# Designing a minibinder for a Methanothrix primase/polymerase domain

The target was a DNA primase/polymerase bifunctional N-terminal domain-containing protein from an unclassified Methanothrix.

Target sequence: MFSPESIPFELKALDQWCVYRLEEINGQRTKVPYQLNGQRASSTDPKTWTSFNAALAAYQDLEGYDGICVMLTVENGIVFIDLDDSMEDDGTIKPWALEIVKNFNSYTERSQSGRGLHILIRATKPGPRCRSSKYPHPIEIYSHFRQCCLTGDLVVF

Starting binder: MTEEEERALTERLAKKFNIQIIEPGQKPGRSGRVSKNLPFVVALLLRFADASSEDDETEEEAARR

This is the structural model for those sequences.
């Protein structure tokens, strides 16, 4: 369940937020970010971003948006880890993902679809890769140029 | 590499990368806490530092999708 009060203060303090819509693009549901004036936003264009409170108010008070996202920059020193396909249909966490979540022991939430998990941690990411074909599970790791669509739907252990 | 040497390297890398836990909610206090399993965290992040094939996408490439 969307719980914005649980979103970390250090993310809320960034003026790097947008709203998004789920849109079908080429047969896939895609989270498309928007500025509050209705134009597209970009994870690489800071002029398209707004405050947390403005994005949250737009999502809560206006129709037609599906959530909020924060755009990361290298200077933030924050790493976003996307554990895709990490949830069983009954809402339990798959064993491979549970190991990661427990060992990170950092802010963790369920994704908007409920099928994945997001972890946030302070770190300087050691290299430019967001994926590894050698890792047997669908993990992506970002430190910049990425919309982080947050829910506040906490995972507690 | 011995277990002690491996732990010392992991601790140096964790310090180099300034790894700290993020807490949910409003100012959860002055937590400078780090993960109690730094070797695991560092190892995972490093697996994604050096991609070994052309299928291993970069953040910049992903931003263009």
């Amino acid at each position: 369940m969307f719980s914005p009060e649980s979103i970390p203060f250090e993310l809320k303090a960034l003026d790097q937020w947008c709203v998004y819509r789920l849109e079908e693009i080429n047969g896939q549901r895609t989270k498309v970010p928007y500025q509050l004036n209705g134009q597209r936003a970009s994870s690489t264009d800071p002029k398209t971003w707004t405050s947390f409170n403005a994005a949250l108010a737009a999502y809560q008070d206006l129709e037609g948006y599906d959530g909020i996202c924060v755009m990361l920059t290298v200077e933030n020193g924050i790493v976003f880890i996307d554990l895709d396909d990490s949830m069983e249909d009954d809402g339990t966490i798959k064993p491979w993902a549970l190991e990661i979540v427990k060992n990170f022991n950092s802010y963790t939430e369920r994704s908007q679809s409920g099928r994945g998990l997001h972890i946030l941690i302070r770190a300087t990411k050691p290299g430019p890769r967001c994926r590894s074909s050698k890792y047997p599970h669908p993990i992506e790791i970002y430190s910049h140029f990425r919309q982080c669509c947050l829910t506040g739907d906490l995972v507690v252990f | 590499m011995t277990e002690e040497e491996e732990r010392a390297l992991t601790e140096r890398l964790a310090k180099k990368f300034n790894i700290q836990i993020i807490e949910p909610g409003q100012k959860p206090g002055r937590s400078g806490r780090v993960s109690k399993n730094l070797p695991f965290v560092v190892a995972l992040l490093l697996r994604f530092a050096d991609a070994s094939s052309e299928d291993d996408e970069t953040e910049e490439e992903a931003a263009r999708r």

All structures and effects on binding described here were computed, and none has been tested experimentally.

## Round 1: glutamine in place of Leu45, asparagine in place of Arg47, histidine in place of Ser53

These binder substitutions brought a large predicted loss, and no reliable complex emerged. In the binder's second helix, Leu45 had rested against target Pro126 and Ile141, and Arg47 against target Tyr135; loop residue Ser53 had hydrogen-bonded to target Ser133. Putting a polar amide on a greasy patch was a plausible cause.

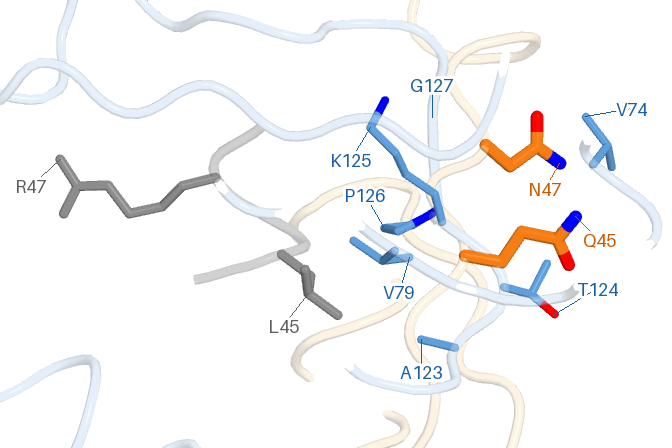
Gln45 and Asn47 overlaid on the parent pose near target Thr124, Lys125 and Pro126, with old side chains gray, new ones orange and target residues blue. The close-ups each come from a single predicted structure, whose polar contacts are dashed; the text follows the consensus of the predictions, so the two can differ.

## Round 2: glutamine in place of Phe17, glycine in place of Leu45

Predicted affinity fell sharply, again without a dependable pose. Phe17, in the binder's first helix, had shared target Pro126 with Leu45 and also lain against target Thr124. Stripping both hydrophobic side chains probably undermined that patch, and glycine may have weakened the second helix.

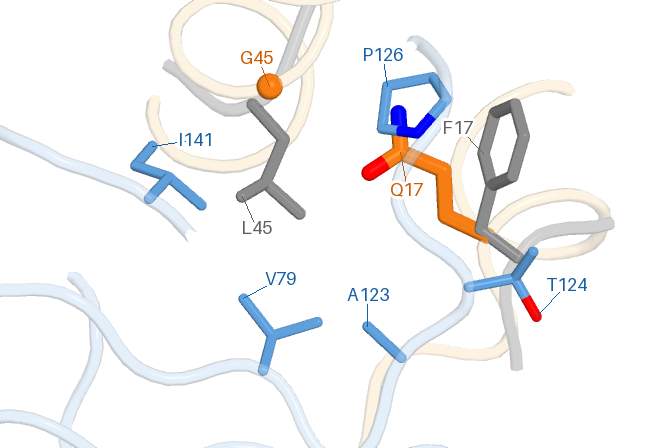
Gln17 and Gly45 with target Thr124, Pro126 and Ile141.

## Round 3: leucine in place of Phe40, methionine in place of Glu59

Predicted affinity was essentially unchanged. Phe40, in the binder's second helix, had covered target Glu99, Ile100, Asn103 and Phe104; the smaller leucine reached only Asn103. In the binder's tail, methionine gave up Glu59's salt bridge to target Lys125 and all its hydrogen bonds. That extensive polar network was apparently dispensable.

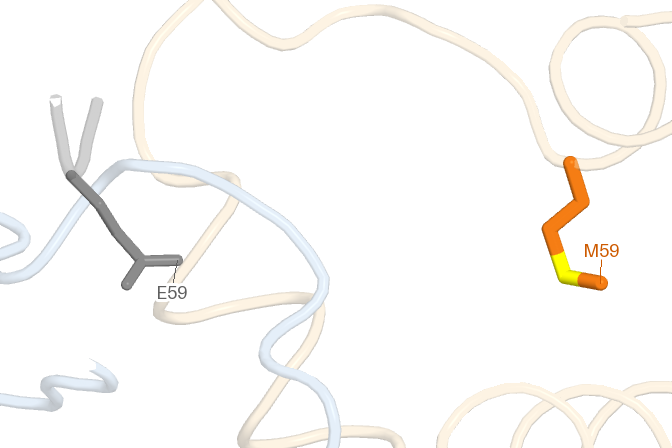
Met59 with the old binder overlaid on the new pose and no target residue close enough to draw.

## Round 4: serine in place of Pro24, valine in place of Thr58

The score hardly distinguished this variant from the parent sequence. Serine retained Pro24's contacts with target Tyr107 and Leu154, while valine kept target Pro128 but lost Arg129. Neither binder loop position seemed demanding.

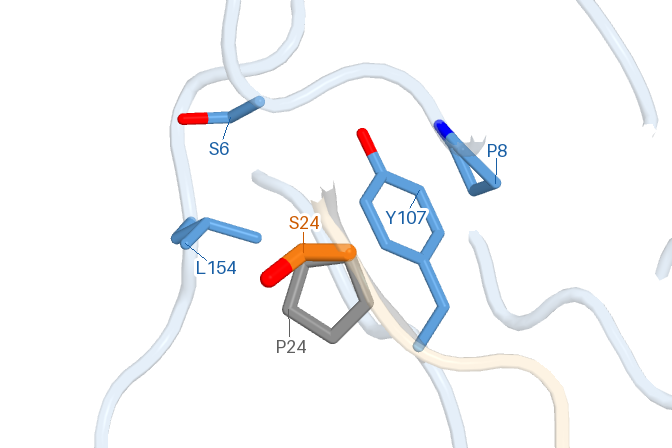
Ser24 with target Pro8, Tyr107 and Leu154.

## Round 5: leucine in place of Gly32, leucine in place of Arg47, serine in place of Ala51

Predicted affinity increased, and this variant became the parent sequence. Gly32, in the binder's long central loop, had made no lasting contact. Leucine entered a largely hydrophobic pocket formed by target Pro8, Glu10, Leu11, Ile78, Leu120, Ile121 and Arg122, with its backbone hydrogen-bonded to Glu10 and Arg122. Binder Ile22, the previous occupant, withdrew from Pro8 and Glu10.

Binder Leu47 kept target Tyr135, added Lys134 and made a backbone hydrogen bond to Ser132, whereas Ser51 only grazed target Arg129. Leu32 looked the likeliest contributor, although all three substitutions arrived together.

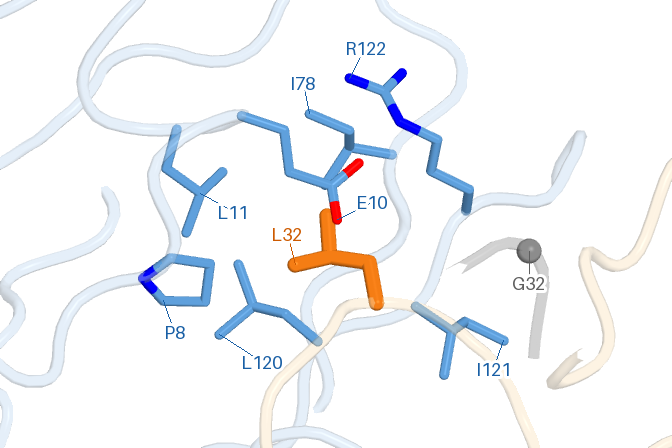
Leu32 among target Pro8, Leu11, Ile78 and Leu120, with the old binder overlaid on the new pose.

## Round 6: tyrosine in place of Asn18, glutamate in place of Gly29, tyrosine in place of Leu32

This combination was expected to hurt binding. Tyr32 left the pocket, perhaps being too bulky and polar, and binder Ile22 returned to target Pro8 and Glu10. Elsewhere in the loop, Glu29 lost glycine's backbone hydrogen bond to target Asn105, and Tyr18 stayed as peripheral as asparagine had been.

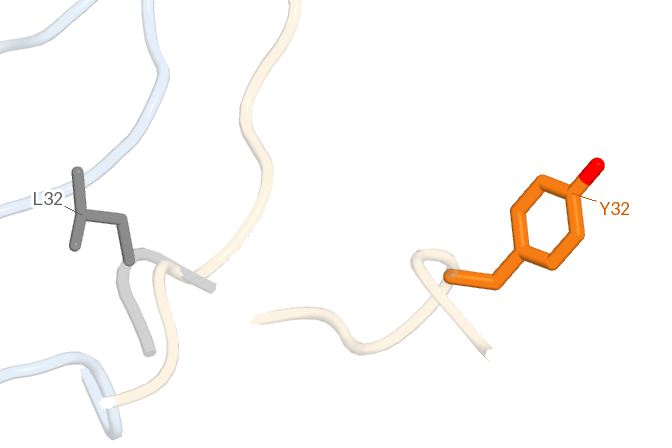
Tyr32 with the old binder overlaid on the new pose and no target residue within drawing range.

## Round 7: leucine in place of Met1, glycine in place of Leu32

Predicted affinity decreased. Binder residue 1 made no steady contact in either form, so this came close to testing Leu32 alone. Glycine lost every pocket contact, and the loop's backbone hydrogen bonds to target Asn105 and Tyr107 also disappeared. The leucine apparently anchored the surrounding loop.

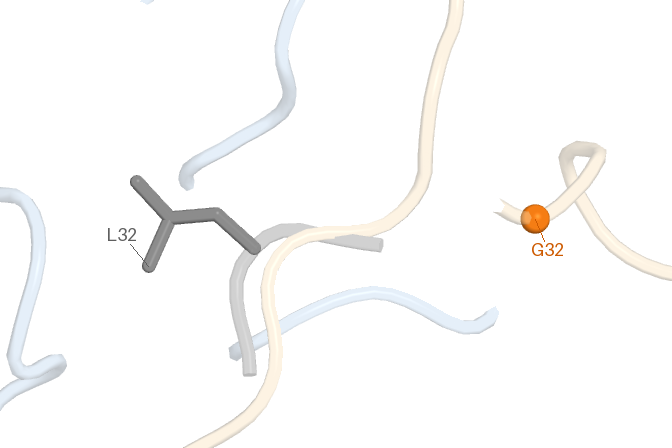
Gly32 with the old binder overlaid on the new pose and no target residue nearby.

## Round 8: valine in place of Arg30, tyrosine in place of Leu32

The variant was far inferior by the score. Binder residue 30, previously against target Leu154, took over most of the pocket as valine, while Tyr32 moved out to target Ser106. The loop had seemingly slipped its register, losing backbone bonds to target Asn105 and Tyr107. Filling the pocket was evidently not enough.

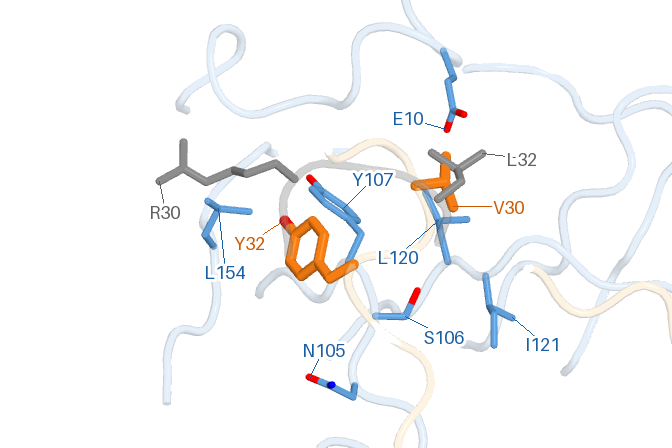
Val30 and Tyr32 with target Glu10, Ser106 and Leu120, the old binder overlaid on the new pose.

## Round 9: tryptophan in place of Leu47, glutamate in place of Ala49, lysine in place of Glu59

There was no appreciable predicted gain or loss. Trp47 kept only target Tyr135, while Glu49, just beyond the helix, retained target Pro126 and added a hydrogen bond to the Gly127 backbone. Lys59 abandoned glutamate's network, including the salt bridge to target Lys125, again suggesting that it mattered little.

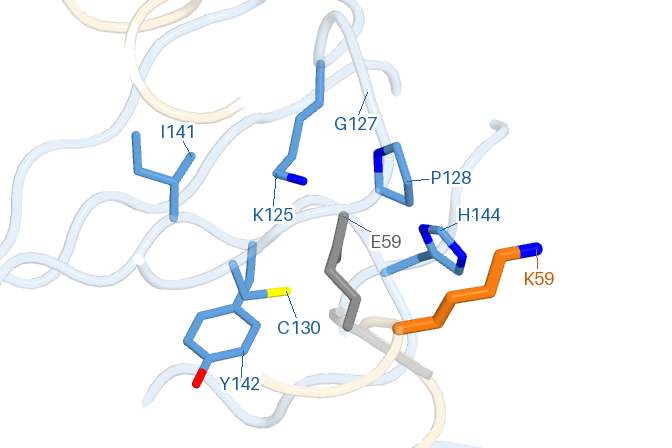
Lys59 with target Lys125, Pro128 and Tyr142.

## Round 10: arginine in place of Glu59, histidine in place of Arg64

Predicted affinity was higher, and both tail substitutions passed into the parent sequence. Arg59 held none of glutamate's contacts, while His64 settled against target Thr30, where arginine had found no steady partner. The binder also lost backbone hydrogen bonds to target Arg129, so the contacts did not readily explain the gain.

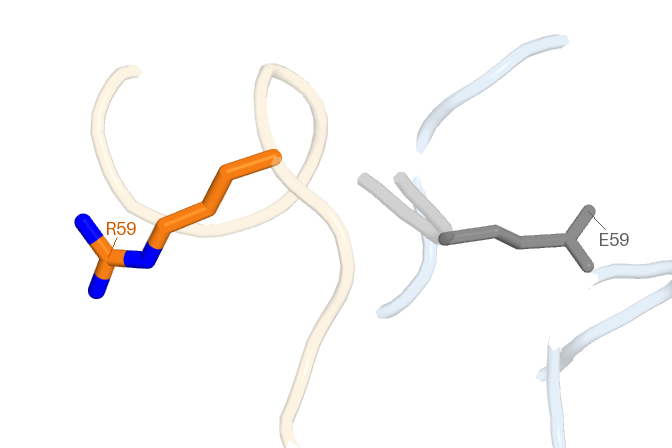
Arg59 with the old binder overlaid on the new pose and no target residue close enough to show.

## Round 11: isoleucine in place of Ser35, arginine in place of His64

A large predicted loss followed. Ser35, in the binder's central loop, had hydrogen-bonded to target Asn105; isoleucine, lacking a hydroxyl, merely leaned on it, though the backbone bond to target Phe104 survived. Binder Leu32 lost its hydrogen bond to target Glu10, and Arg64 only brushed target Thr30. Either substitution could have contributed.

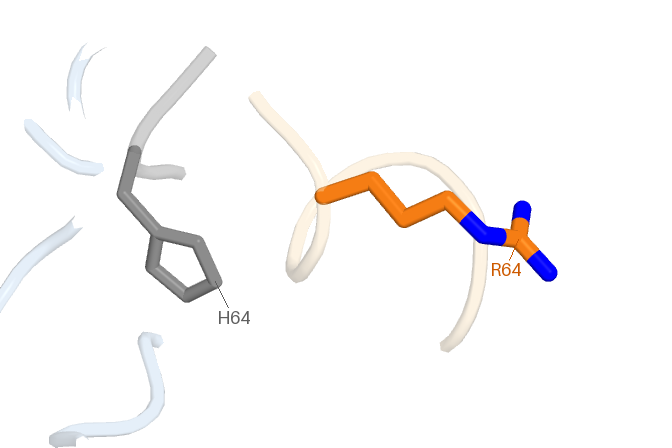
Arg64 with the old binder overlaid on the new pose and no target residue in range.

## Round 12: serine in place of Ile19, valine in place of Pro28, lysine in place of Arg65

Predicted affinity was much lower. Ser19 lost isoleucine's packing on target Ala123, Val28 lost proline's glancing contact with target Asn105, and terminal Lys65 moved away from the like charges of target Arg131 and Arg146. Backbone bonds to target Asn105 and Tyr107 vanished, suggesting that Ile19 or Pro28 had helped shape the binder's loop.

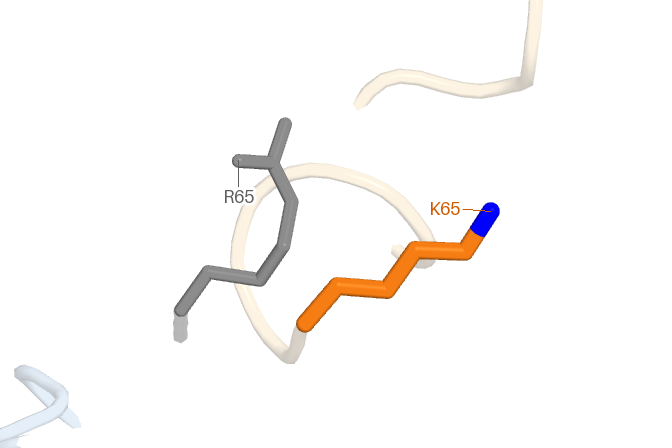
Lys65 with the old binder overlaid on the new pose and no neighboring target residue drawn.

## Round 13: valine in place of Asn18, lysine in place of Arg33, threonine in place of Asp50

These substitutions were expected to hurt considerably. All three binder loop residues had been marginal to the interface, and Thr50 even gained a backbone hydrogen bond to target Arg129. However, the pose shifted, breaking backbone bonds to target Thr124 and Asn105. The cause may have been an indirect change in loop conformation.

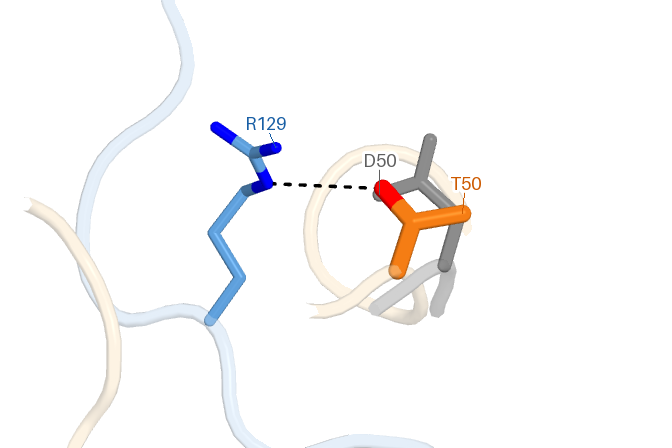
Thr50 beside target Arg129.

## Round 14: lysine in place of Asp50, glutamine in place of His64

Predicted affinity held about level. Lys50, like aspartate, only skimmed target Pro128 and Arg129. Gln64 exchanged histidine's contact with target Thr30 for packing and a hydrogen bond with target Arg146, so histidine did not appear essential.

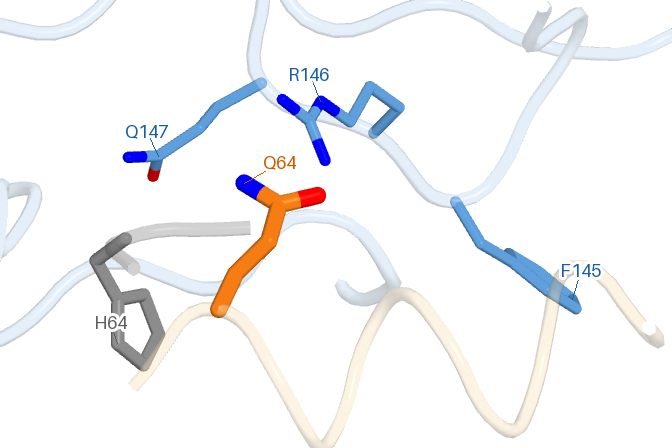
Gln64 near target Phe145, Arg146 and Gln147, with the old binder overlaid on the new pose.

## Round 15: histidine in place of Asn18, histidine in place of Gln20

The result was inferior by the score. His18 gained a hydrogen bond to target Thr124, while His20 kept the backbone bond to target Arg122 but lost glutamine's packing there. The pose shifted and the binder's loop lost its bonds to target Asn105 and Tyr107, which probably outweighed the new interaction.

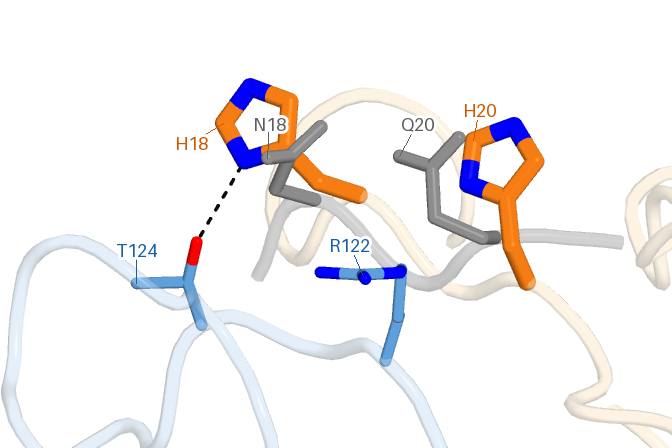
His18 and His20 with target Arg122 and Thr124.

## Round 16: phenylalanine in place of Leu32, glutamine in place of Glu57

Predicted affinity dropped steeply. Phe32 reached all of leucine's pocket partners plus target Tyr107, but lost the backbone hydrogen bond to target Glu10, and binder Gly29 released target Asn105. Tail residue 57 had no stable contact before or after. The ring may have been too large to seat comfortably, although the charge change was not tested separately.

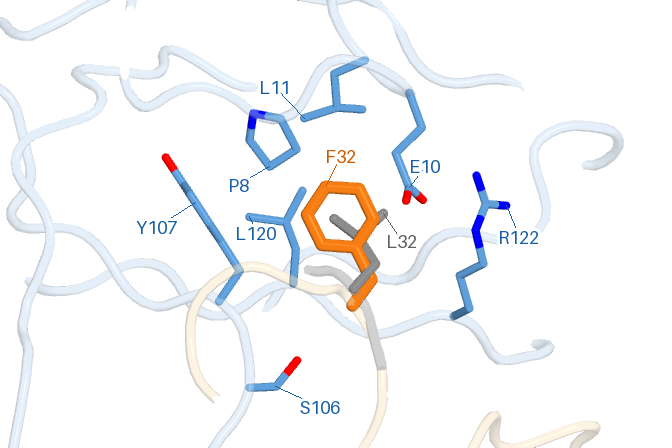
Phe32 among target Pro8, Leu11, Tyr107 and Leu120.

## Round 17: glutamate in place of Gln20, isoleucine in place of Ser35, arginine in place of His64

The predicted loss was large. Glu20 preserved glutamine's contacts with target Arg122, but Ile35 moved to target Ile121, forfeiting serine's hydrogen bonds to Phe104 and Asn105. Arg64 scarcely reached target Thr30. Since earlier parent sequences had carried Arg64, suspicion fell more on Ile35, though neither was isolated.

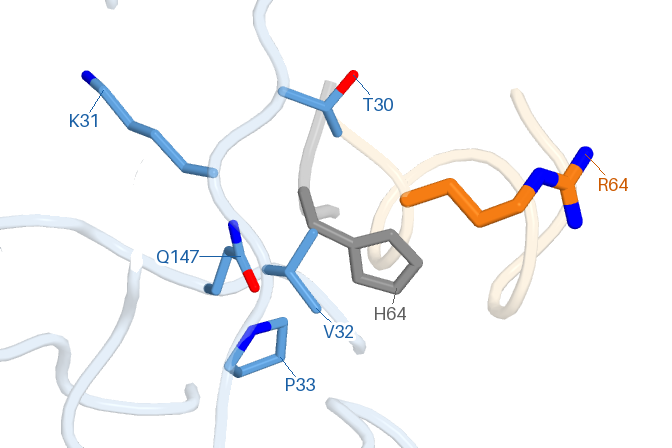
Arg64 near target Thr30, Lys31 and Gln147.

## Round 18: lysine in place of Leu44, proline in place of Ser53

Predicted affinity decreased greatly, and no trustworthy pose remained. Leu44, in the binder's second helix, had lain against target Phe104 and Tyr135, where burying a charge would probably be costly. Ser53 had no steady contact by this stage, but proline could have distorted its loop.

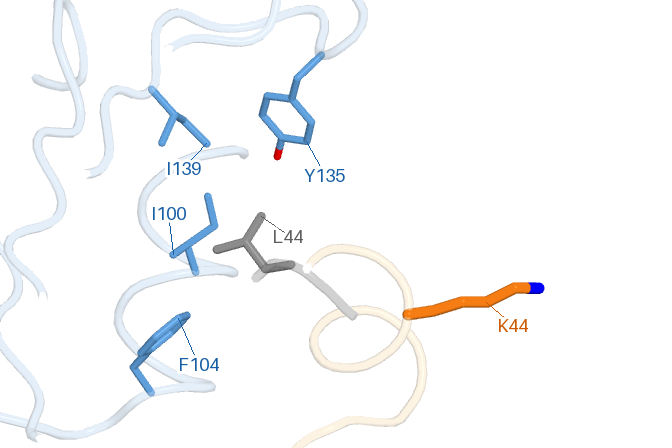
Lys44 overlaid on the parent pose near target Ile100, Phe104, Tyr135 and Ile139.

## What the predictions favor

The best design came from round 10 and carried Leu32, Leu47, Ser51, Arg59 and His64. It was far superior to the starting binder by the score, with a confidently modeled interface.

Final binder: MTEEEERALTERLAKKFNIQIIEPGQKPGRSLRVSKNLPFVVALLLLFADSSSEDDETREEAAHR

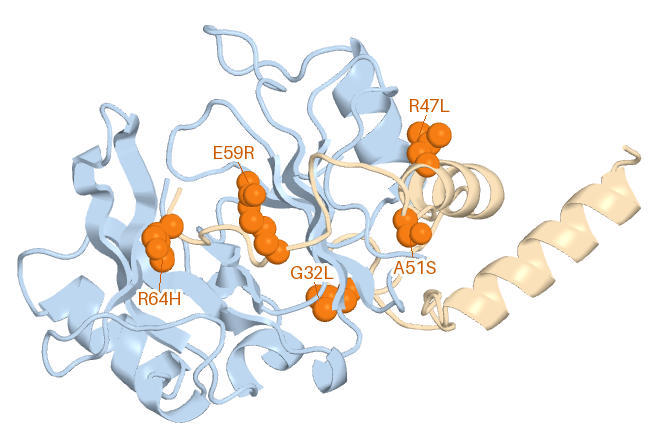
The final complex, with the target pale blue, the binder pale orange and side chains that differ from the start as orange spheres.

The predictions favor a medium-sized aliphatic anchor, leucine at binder position 32, in the pocket around target Leu11, Ile78 and Leu120. Variants with glycine or an aromatic ring there all had lower predicted affinity. They also favor a loop that keeps its backbone bonds to target Asn105, Tyr107 and Arg122, with a small hydrogen-bonding side chain such as serine at binder position 35.

The other main surface calls for hydrophobic side chains: binder Phe17 and Leu45 on target Pro126, Val41 and Leu44 on target Phe104, and Phe48 against target Ile139 and Ile141, although Val41 and Phe48 were never varied. Binder positions 40 and 47 appeared more tolerant, and the tail needed no salt bridge at 59. The models argue against polar or charged residues at binder positions 17, 44 and 45, and against substitutions that rearrange the central loop, even when they add a contact.